Mutating a minibinder against ApaG

The target is Protein ApaG from Bdellovibrionota, possibly a single domain of it: MTAQKDKQLDTCEEERRIPSYSETTNGIKVSVYPEYLEEQSDPFNSIFSFSYTVWIENQGSESVQLLGRHWLVCSGGEDFTEVKGEGVVGEQPIIGPGEHFNYSSGASIKDPVGSMYGSYTLIDSGGEIFEVEIPEFDLISNTMIH

The starting minibinder is: GKRLSHLLVKSKGFEFAFPVDFEGMELDLDKISEEELEEMIEEADEELRPYLKVALRFKRAFSQ

Predicted structure:
Amino acid sequence: MTAQKDKQLDTCEEERRIPSYSETTNGIKVSVYPEYLEEQSDPFNSIFSFSYTVWIENQGSESVQLLGRHWLVCSGGEDFTEVKGEGVVGEQPIIGPGEHFNYSSGASIKDPVGSMYGSYTLIDSGGEIFEVEIPEFDLISNTMIH
Amino acid sequence: GKRLSHLLVKSKGFEFAFPVDFEGMELDLDKISEEELEEMIEEADEELRPYLKVALRFKRAFSQ
Repeated sequence: MTAQKDKQLDTCEEERRIPSYSETTNGIKVSVYPEYLEEQSDPFNSIFSFSYTVWIENQGSESVQLLGRHWLVCSGGEDFTEVKGEGVVGEQPIIGPGEHFNYSSGASIKDPVGSMYGSYTLIDSGGEIFEVEIPEFDLISNTMIH
Repeated sequence: GKRLSHLLVKSKGFEFAFPVDFEGMELDLDKISEEELEEMIEEADEELRPYLKVALRFKRAFSQ
């Protein structure tokens, strides 16, 4: 019992290079992998920049189309920013059954730590509009070591 | 907490949001040259300038 706990974690740790933040809504799985961008940050001016890679997998039996995004970006100082708009990175991809779409985008925060969450707006093949969850993920910079 | 505006920096296949205390805006890196962005940095007020400097780092990194 004790050894299984430790050895299972070792296996899971190799798999944790895949984003550990995921949520599934109506058969649409959203996974997020954040990364601190040291070269695009400016801690002196309170700019802590991050990229995030998003994987959107259609586990259902019908095609869906991504119409819009809604992000909330929260700084550790309790300030927040809301970003809402059509598509992602200039696209409104159609994601077929068993297919996925991935992209990278980013945001900055005014503190060395913060978080993000949100939703996507999709439409199915029957014309039904629905939202899927973007899991909340942490934004943690490494600049505190400087 | 306080709700902030944002500066949305855009390029082909890329979007980046900066939280700002001033009026929000969009900046399309595909529609300005590095020289034009450098001129914007020189003319910017102190609140905007650091964000434009970071945007220039993005533009230069993607021009490789």

All structures and binding effects described here are computed predictions, and none has been measured.

What does Arg3Glu do in the binder's opening loop? It is expected to hurt. Arg3 rests against the target's Phe80 and forms a salt bridge with its Glu82, whereas the mutant cannot be placed on the target with confidence. Reversing the charge probably turns that attraction into repulsion. The starting design remains the incumbent, the best so far.

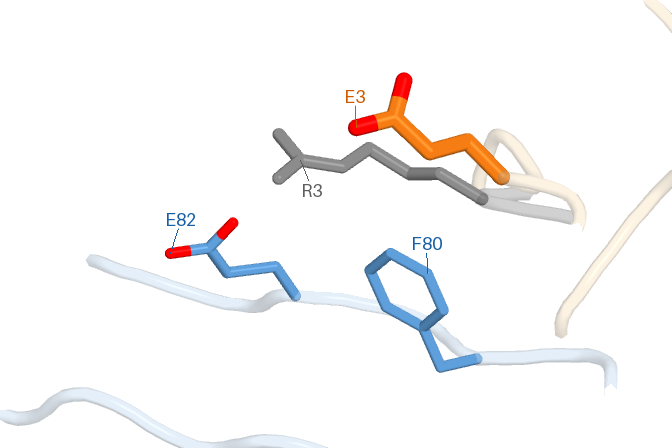
Arg3Glu beside the target's Phe80 and Glu82, with the old side chain in gray, the new one in orange and target residues in blue. Each close-up shows one of several predicted models, with close polar atoms joined by dashes; a bond that most other predictions lack is treated as absent in the text.

How does Phe58Arg fare in the binder's second helix? It comes out behind in the prediction. Phe58 lies against the target's Leu37 and Gln40, and with arginine no reliable complex emerges. A flexible, charged side chain is plausibly a poor substitute for a ring covering leucine.

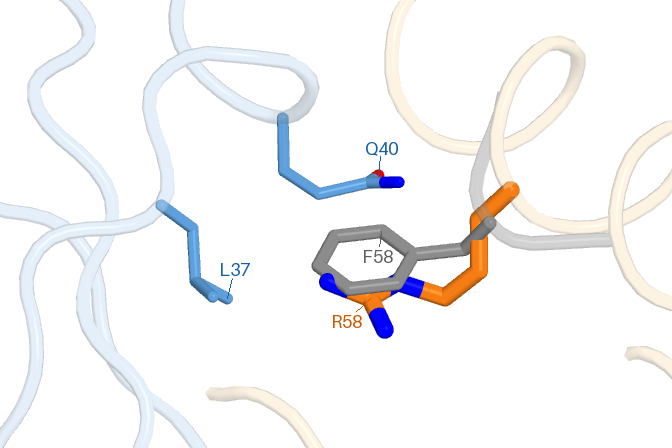
Phe58Arg with the target's Leu37 and Gln40.

What about Pro19Lys + Phe58Tyr, in the second strand and second helix? The pair is predicted to bind far more weakly, and its position on the target is uncertain. The binder's Pro19 normally sits against the target's Ser108, Ile109 and Lys110. A lysine there might repel Lys110, while tyrosine at 58 adds a hydroxyl near Leu37, but either mutation could be responsible.

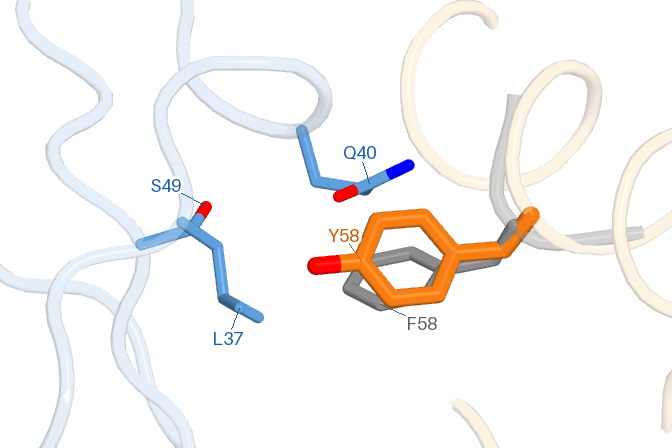
Phe58Tyr, laid onto the earlier design's pose, with the target's Leu37, Gln40 and Ser49.

Where does Phe16Thr + Val54Pro lead? To a predicted loss, with no dependable binding arrangement. In the binder's second strand, Phe16 covers the target's Ser49, Gly106, Ala107 and Ser108, while Val54 in the second helix meets the target's Gln40 and Ile47. Threonine offers less surface and proline tends to disrupt helices, so both are suspects.

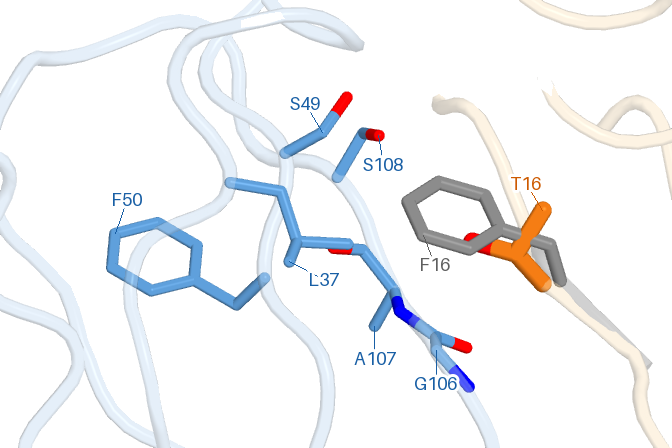
Phe16Thr with the target's Ser49, Gly106, Ala107 and Ser108.

And Lys2Glu, back in the opening loop? This is expected to be a much weaker binder, and the model finds no convincing placement for it. Lys2 uses its backbone to hydrogen-bond with the target's Asp79 and Phe80. Glutamate has the same backbone, so the likelier trouble is a negative charge arriving near the target's acidic Glu78 and Asp79.

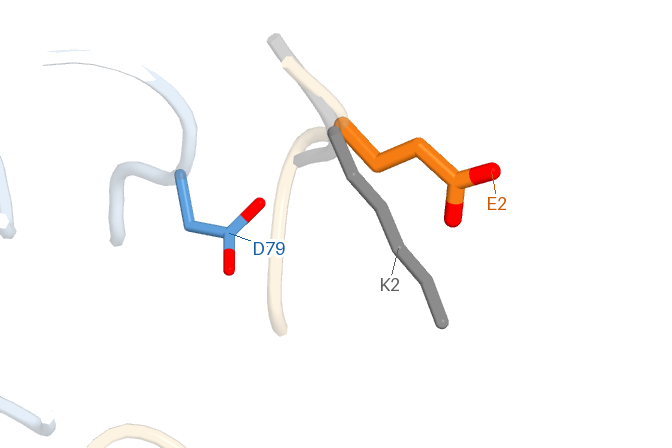
Lys2Glu beside the target's Asp79.

What follows from Arg3Leu + Phe16Tyr? The variant is predicted to bind more weakly, and how it would dock is unclear. Leucine cannot reproduce Arg3's salt bridge to the target's Glu82. Tyrosine keeps a ring at binder position 16 but lengthens it with a hydroxyl, which may fit poorly by the target's Ser49 and Gly106. This step cannot separate the effects.

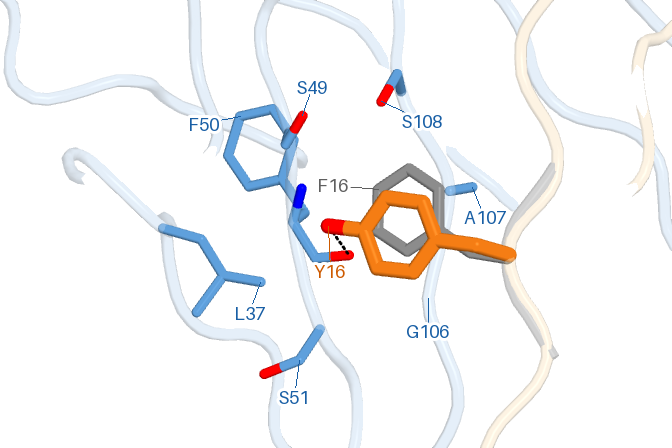
Phe16Tyr with the target's Ser49, Ser51 and Gly106 through Ser108.

How does Phe14Lys + Phe58Gln compare with the incumbent? It comes out far behind in the prediction, without a trustworthy complex. Phe14, in the binder's second strand, only grazes the target's Val89, though it might support the binder's own fold. Glutamine at 58 removes the ring from the target's Leu37 and Gln40. Every variant lacking Phe58 has fallen behind, but only arginine was tested alone.

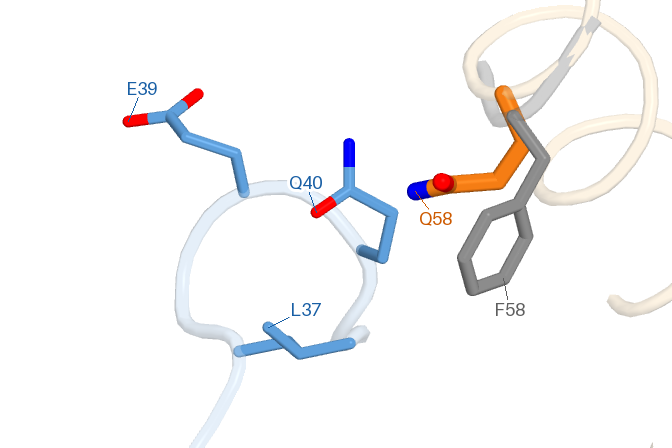
Phe58Gln, laid onto the earlier design's pose, with the target's Leu37, Glu39 and Gln40.

What should we expect of Lys2Gln + Val54Ile? The combination is expected to hurt, and again the docking is unresolved. Glutamine could still make Lys2's backbone bonds to the target's Asp79 and Phe80, and isoleucine adds just one carbon where Val54 meets the target's Gln40 and Ile47. Crowding is possible, but the contacts offer no clear explanation.

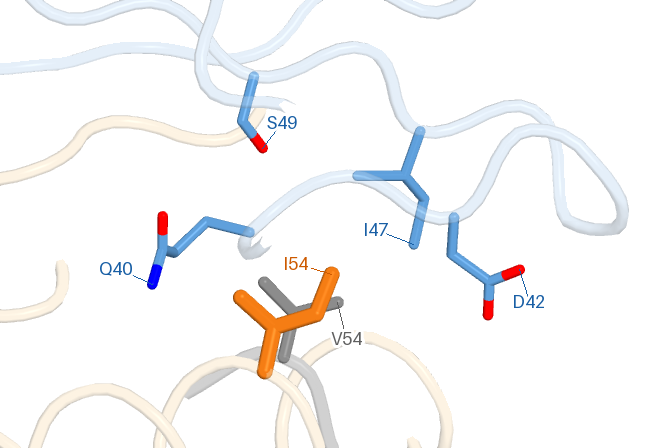
Val54Ile among the target's Gln40, Asp42, Ile47 and Ser49.

What happens with Leu4Val + Phe16Tyr? There is a large predicted loss, and no pose to rely on. Leu4, in the binder's opening loop, reaches the target's Asp79 and Lys110 while its backbone pairs with the target's Phe80. The shorter valine may fall short of those side chains. Tyrosine at 16 has now appeared in two losing pairs, which is suggestive without isolating it.

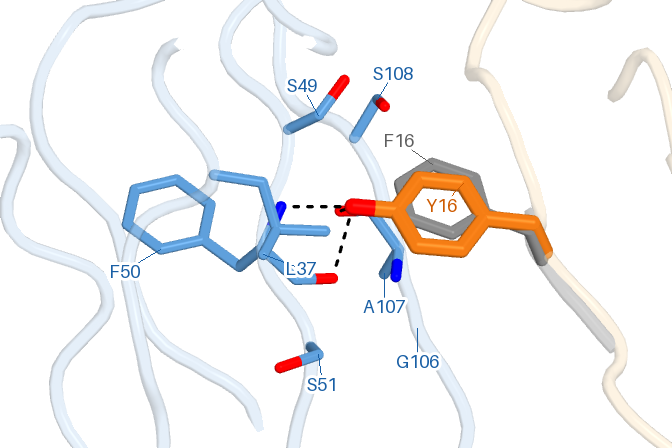
Phe16Tyr near the target's Ser49, Ser51 and Gly106 through Ser108.

How about Leu4Trp + Arg57Lys? This pair comes out ahead in the prediction and becomes the incumbent. Trp4 keeps leucine's contacts and also leans on the target's Phe80. In the second helix, Lys57 rests against the target's Gln40, where arginine hydrogen-bonded to the backbone of the target's Ser41.

Elsewhere, the binder's Pro19 gains a backbone hydrogen bond to the target's Lys110 but leaves Ile109, and the binder's Asp21 loses its salt bridge to Lys110. Added packing may outweigh the losses, though neither mutation can claim the credit alone.

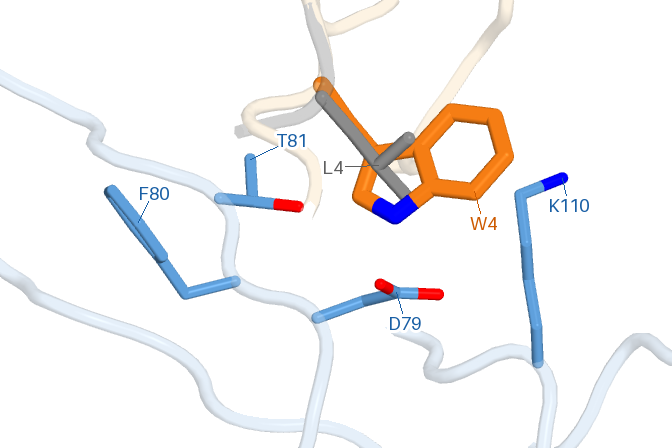
Leu4Trp with the target's Asp79, Phe80, Thr81 and Lys110.

What does Phe16His do to this incumbent? It is predicted to bind far more tightly, and is carried forward. Histidine still lies against the target's Ser49, Gly106 and Ala107, and now hydrogen-bonds to the backbone of Ala107 and Ser108 as well as the Ser108 side chain. Meanwhile the binder's Pro19 regains the target's Ile109, and Trp4 slips off the target's Asp79.

A surface of small residues leaves backbone groups and serine hydroxyls accessible. Histidine probably suits it because a compact ring with nitrogens can both cover these groups and bond to them, whereas phenylalanine can only cover them.

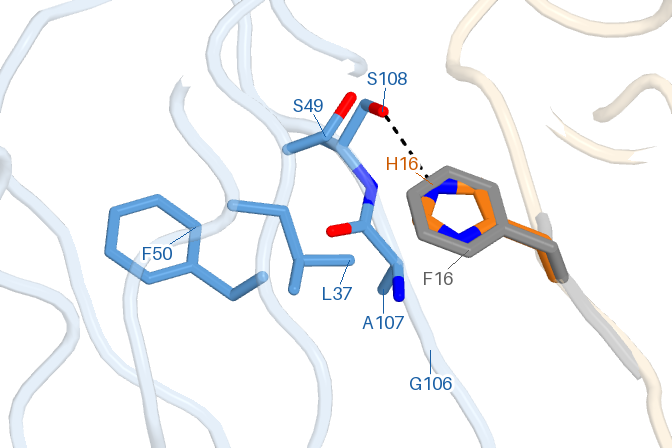
Phe16His with the target's Ser49, Gly106, Ala107 and Ser108.

What comes of Gly1Asn at the binder's tip? Predicted binding is about the same, so the incumbent stays. Glycine brushes the target's Glu78 and Asp79, and asparagine brushes only Glu78, while the binder's Trp4 recovers its contact with Asp79. The terminus seems too loosely engaged for this change to matter.

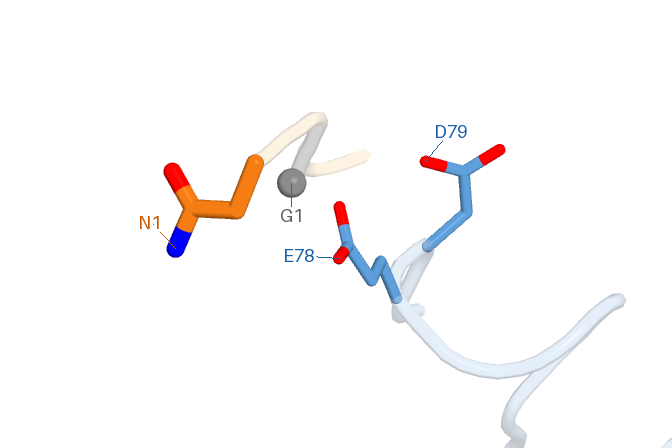
Gly1Asn near the target's Glu78 and Asp79.

Where does Trp4Leu + Ala17Val leave us? With a predicted gain and a new incumbent. The restored Leu4 touches the target's Asp79 as well as Lys110, and the binder's Asp21 recovers its salt bridge to Lys110. In the second strand, Val17 keeps alanine's backbone bonds to the target's Gly106 and Ser108 and newly reaches the target's Val83. The binder's Lys2 loses its bond to Asp79, and Pro19 loses Ile109.

Valine favors strands and supplies a nonpolar partner for Val83, an appealing explanation that this paired step cannot prove. Evidently the predictions do not require tryptophan at position 4.

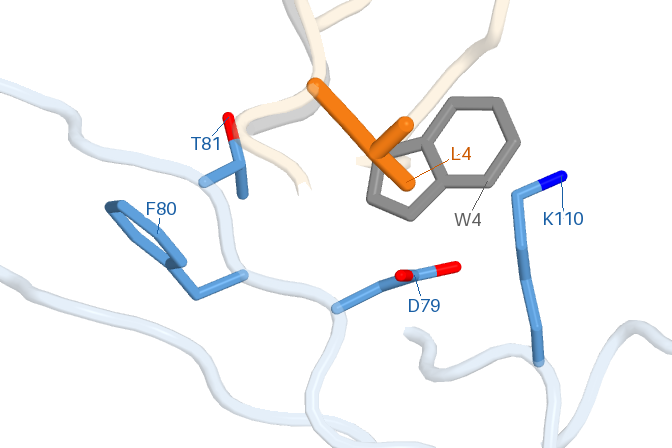
Trp4Leu with the target's Asp79, Phe80, Thr81 and Lys110.

What is the effect of Pro19Tyr? It is expected to hurt badly. Proline sits against the target's Ser108, whereas tyrosine reaches over to the target's Val73, Thr81 and Val83. The binder's Lys2 then loses its backbone pairing with the target's Phe80, and Arg3 loses both Phe80 and the Glu82 salt bridge. The bulky ring apparently makes its new contacts by displacing the opening loop.

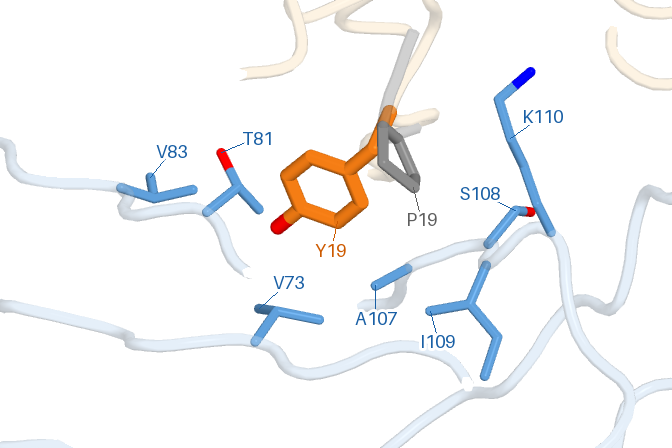
Pro19Tyr with the target's Val73, Thr81, Val83 and Ser108.

How does His16Tyr turn out? It falls far behind in the prediction. Tyrosine lies against the target's Ser105 and Gly106, giving up Ser49, Ala107 and all of histidine's hydrogen bonds. This time tyrosine is tested alone, and the result agrees with the earlier pairs. A polar ring seems insufficient unless its size and bonding atoms match the site.

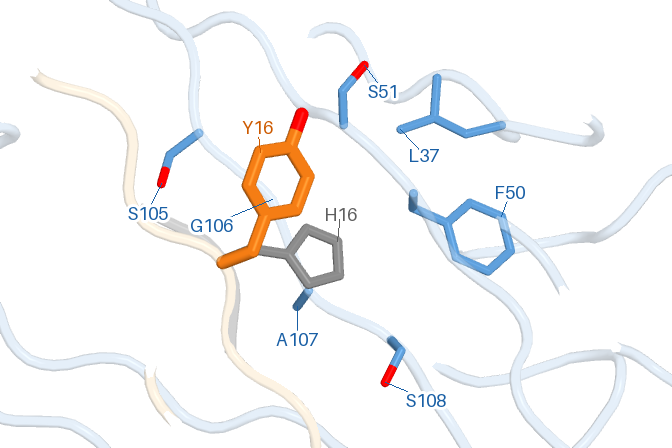
His16Tyr with the target's Ser105, Gly106, Ala107 and Ser108.

What do we get from Lys2Ala + His6Tyr? Essentially no predicted change, and the pair is not kept. Ala2 maintains the backbone pairing with the target's Phe80 and regains the bond to Asp79. In the binder's first strand, Tyr6 adds the target's Thr81 to histidine's contact with Val83. Unless the mutations offset each other, lysine is dispensable at 2, suggesting that glutamate's earlier problem was its negative charge.

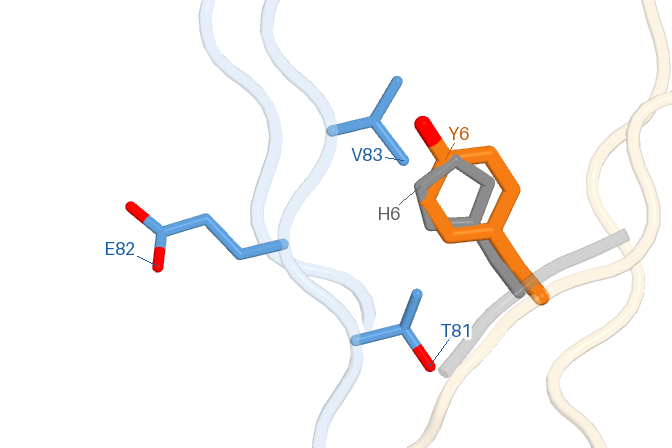
His6Tyr with the target's Thr81, Glu82 and Val83.

And Gly1Arg + Gly13Leu, both in binder loops? The prediction is roughly level, leaving the incumbent in place. Arg1 settles against the target's Phe80, where glycine only skimmed Glu78 and Phe80. Gly13 has slight contact with the target's Val89 and Ser104, and leucine retains only a faint touch on Ser104. Both positions appear peripheral.

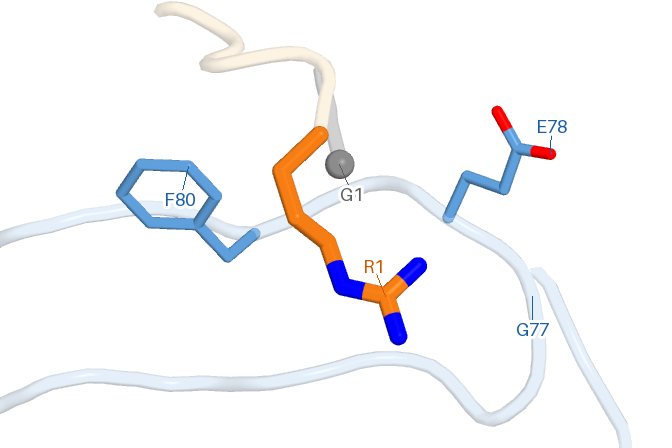
Gly1Arg with the target's Gly77, Glu78 and Phe80.

What does Glu15Phe bring to the second strand? It is expected to bind about as well, and is not adopted. The salt bridge to the target's Arg69 disappears, but Phe15 meets the target's Val89, and the binder's Phe14 gains the target's Ser51. The backbone bonds to the target's Ser105 and Gly106 persist. New packing may compensate for the lost charge pair.

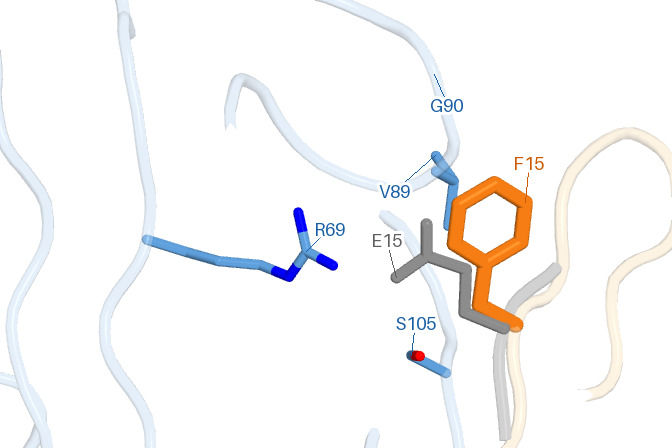
Glu15Phe with the target's Arg69, Val89, Gly90 and Ser105.

The best design overall carries Phe16His + Ala17Val + Arg57Lys. It has a confidently modelled interface and is predicted to bind far more tightly than the starting design: GKRLSHLLVKSKGFEHVFPVDFEGMELDLDKISEEELEEMIEEADEELRPYLKVALKFKRAFSQ

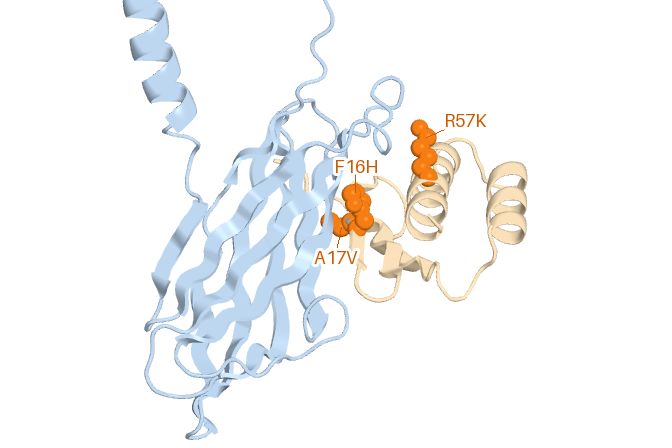
The final complex, with the target pale blue, the binder pale orange and side chains that differ from the start as orange spheres.

So what does this target want? The predictions favor a binder strand whose positions 15 and 17 make backbone bonds along the target's Ser105, Gly106 and Ser108. Between them, position 16 does best with the compact, hydrogen-bonding ring of histidine. Valine at 17 reaches the target's Val83, Phe18 covers its Ile47, and a compact proline at 19 leaves room for the opening loop. Position 15 accepts glutamate or phenylalanine.

In that loop, the predictions favor backbone pairing with the target's Phe80, a positive Arg3 facing its Glu82, and leucine or tryptophan at 4 against its Lys110. On the helix, they favor keeping nonpolar Val54 and Phe58 against the target's Ile47, Gln40 and Leu37. Lys57 and Tyr51 also contact this side of the target, though neither was tested alone. Binder positions 1, 6 and 13 appear tolerant.

The clearest things to avoid, by these predictions, are glutamate at binder position 2 or 3, tyrosine at 16 or 19, and arginine at 58, along with any new contact that dislodges the backbone pairing.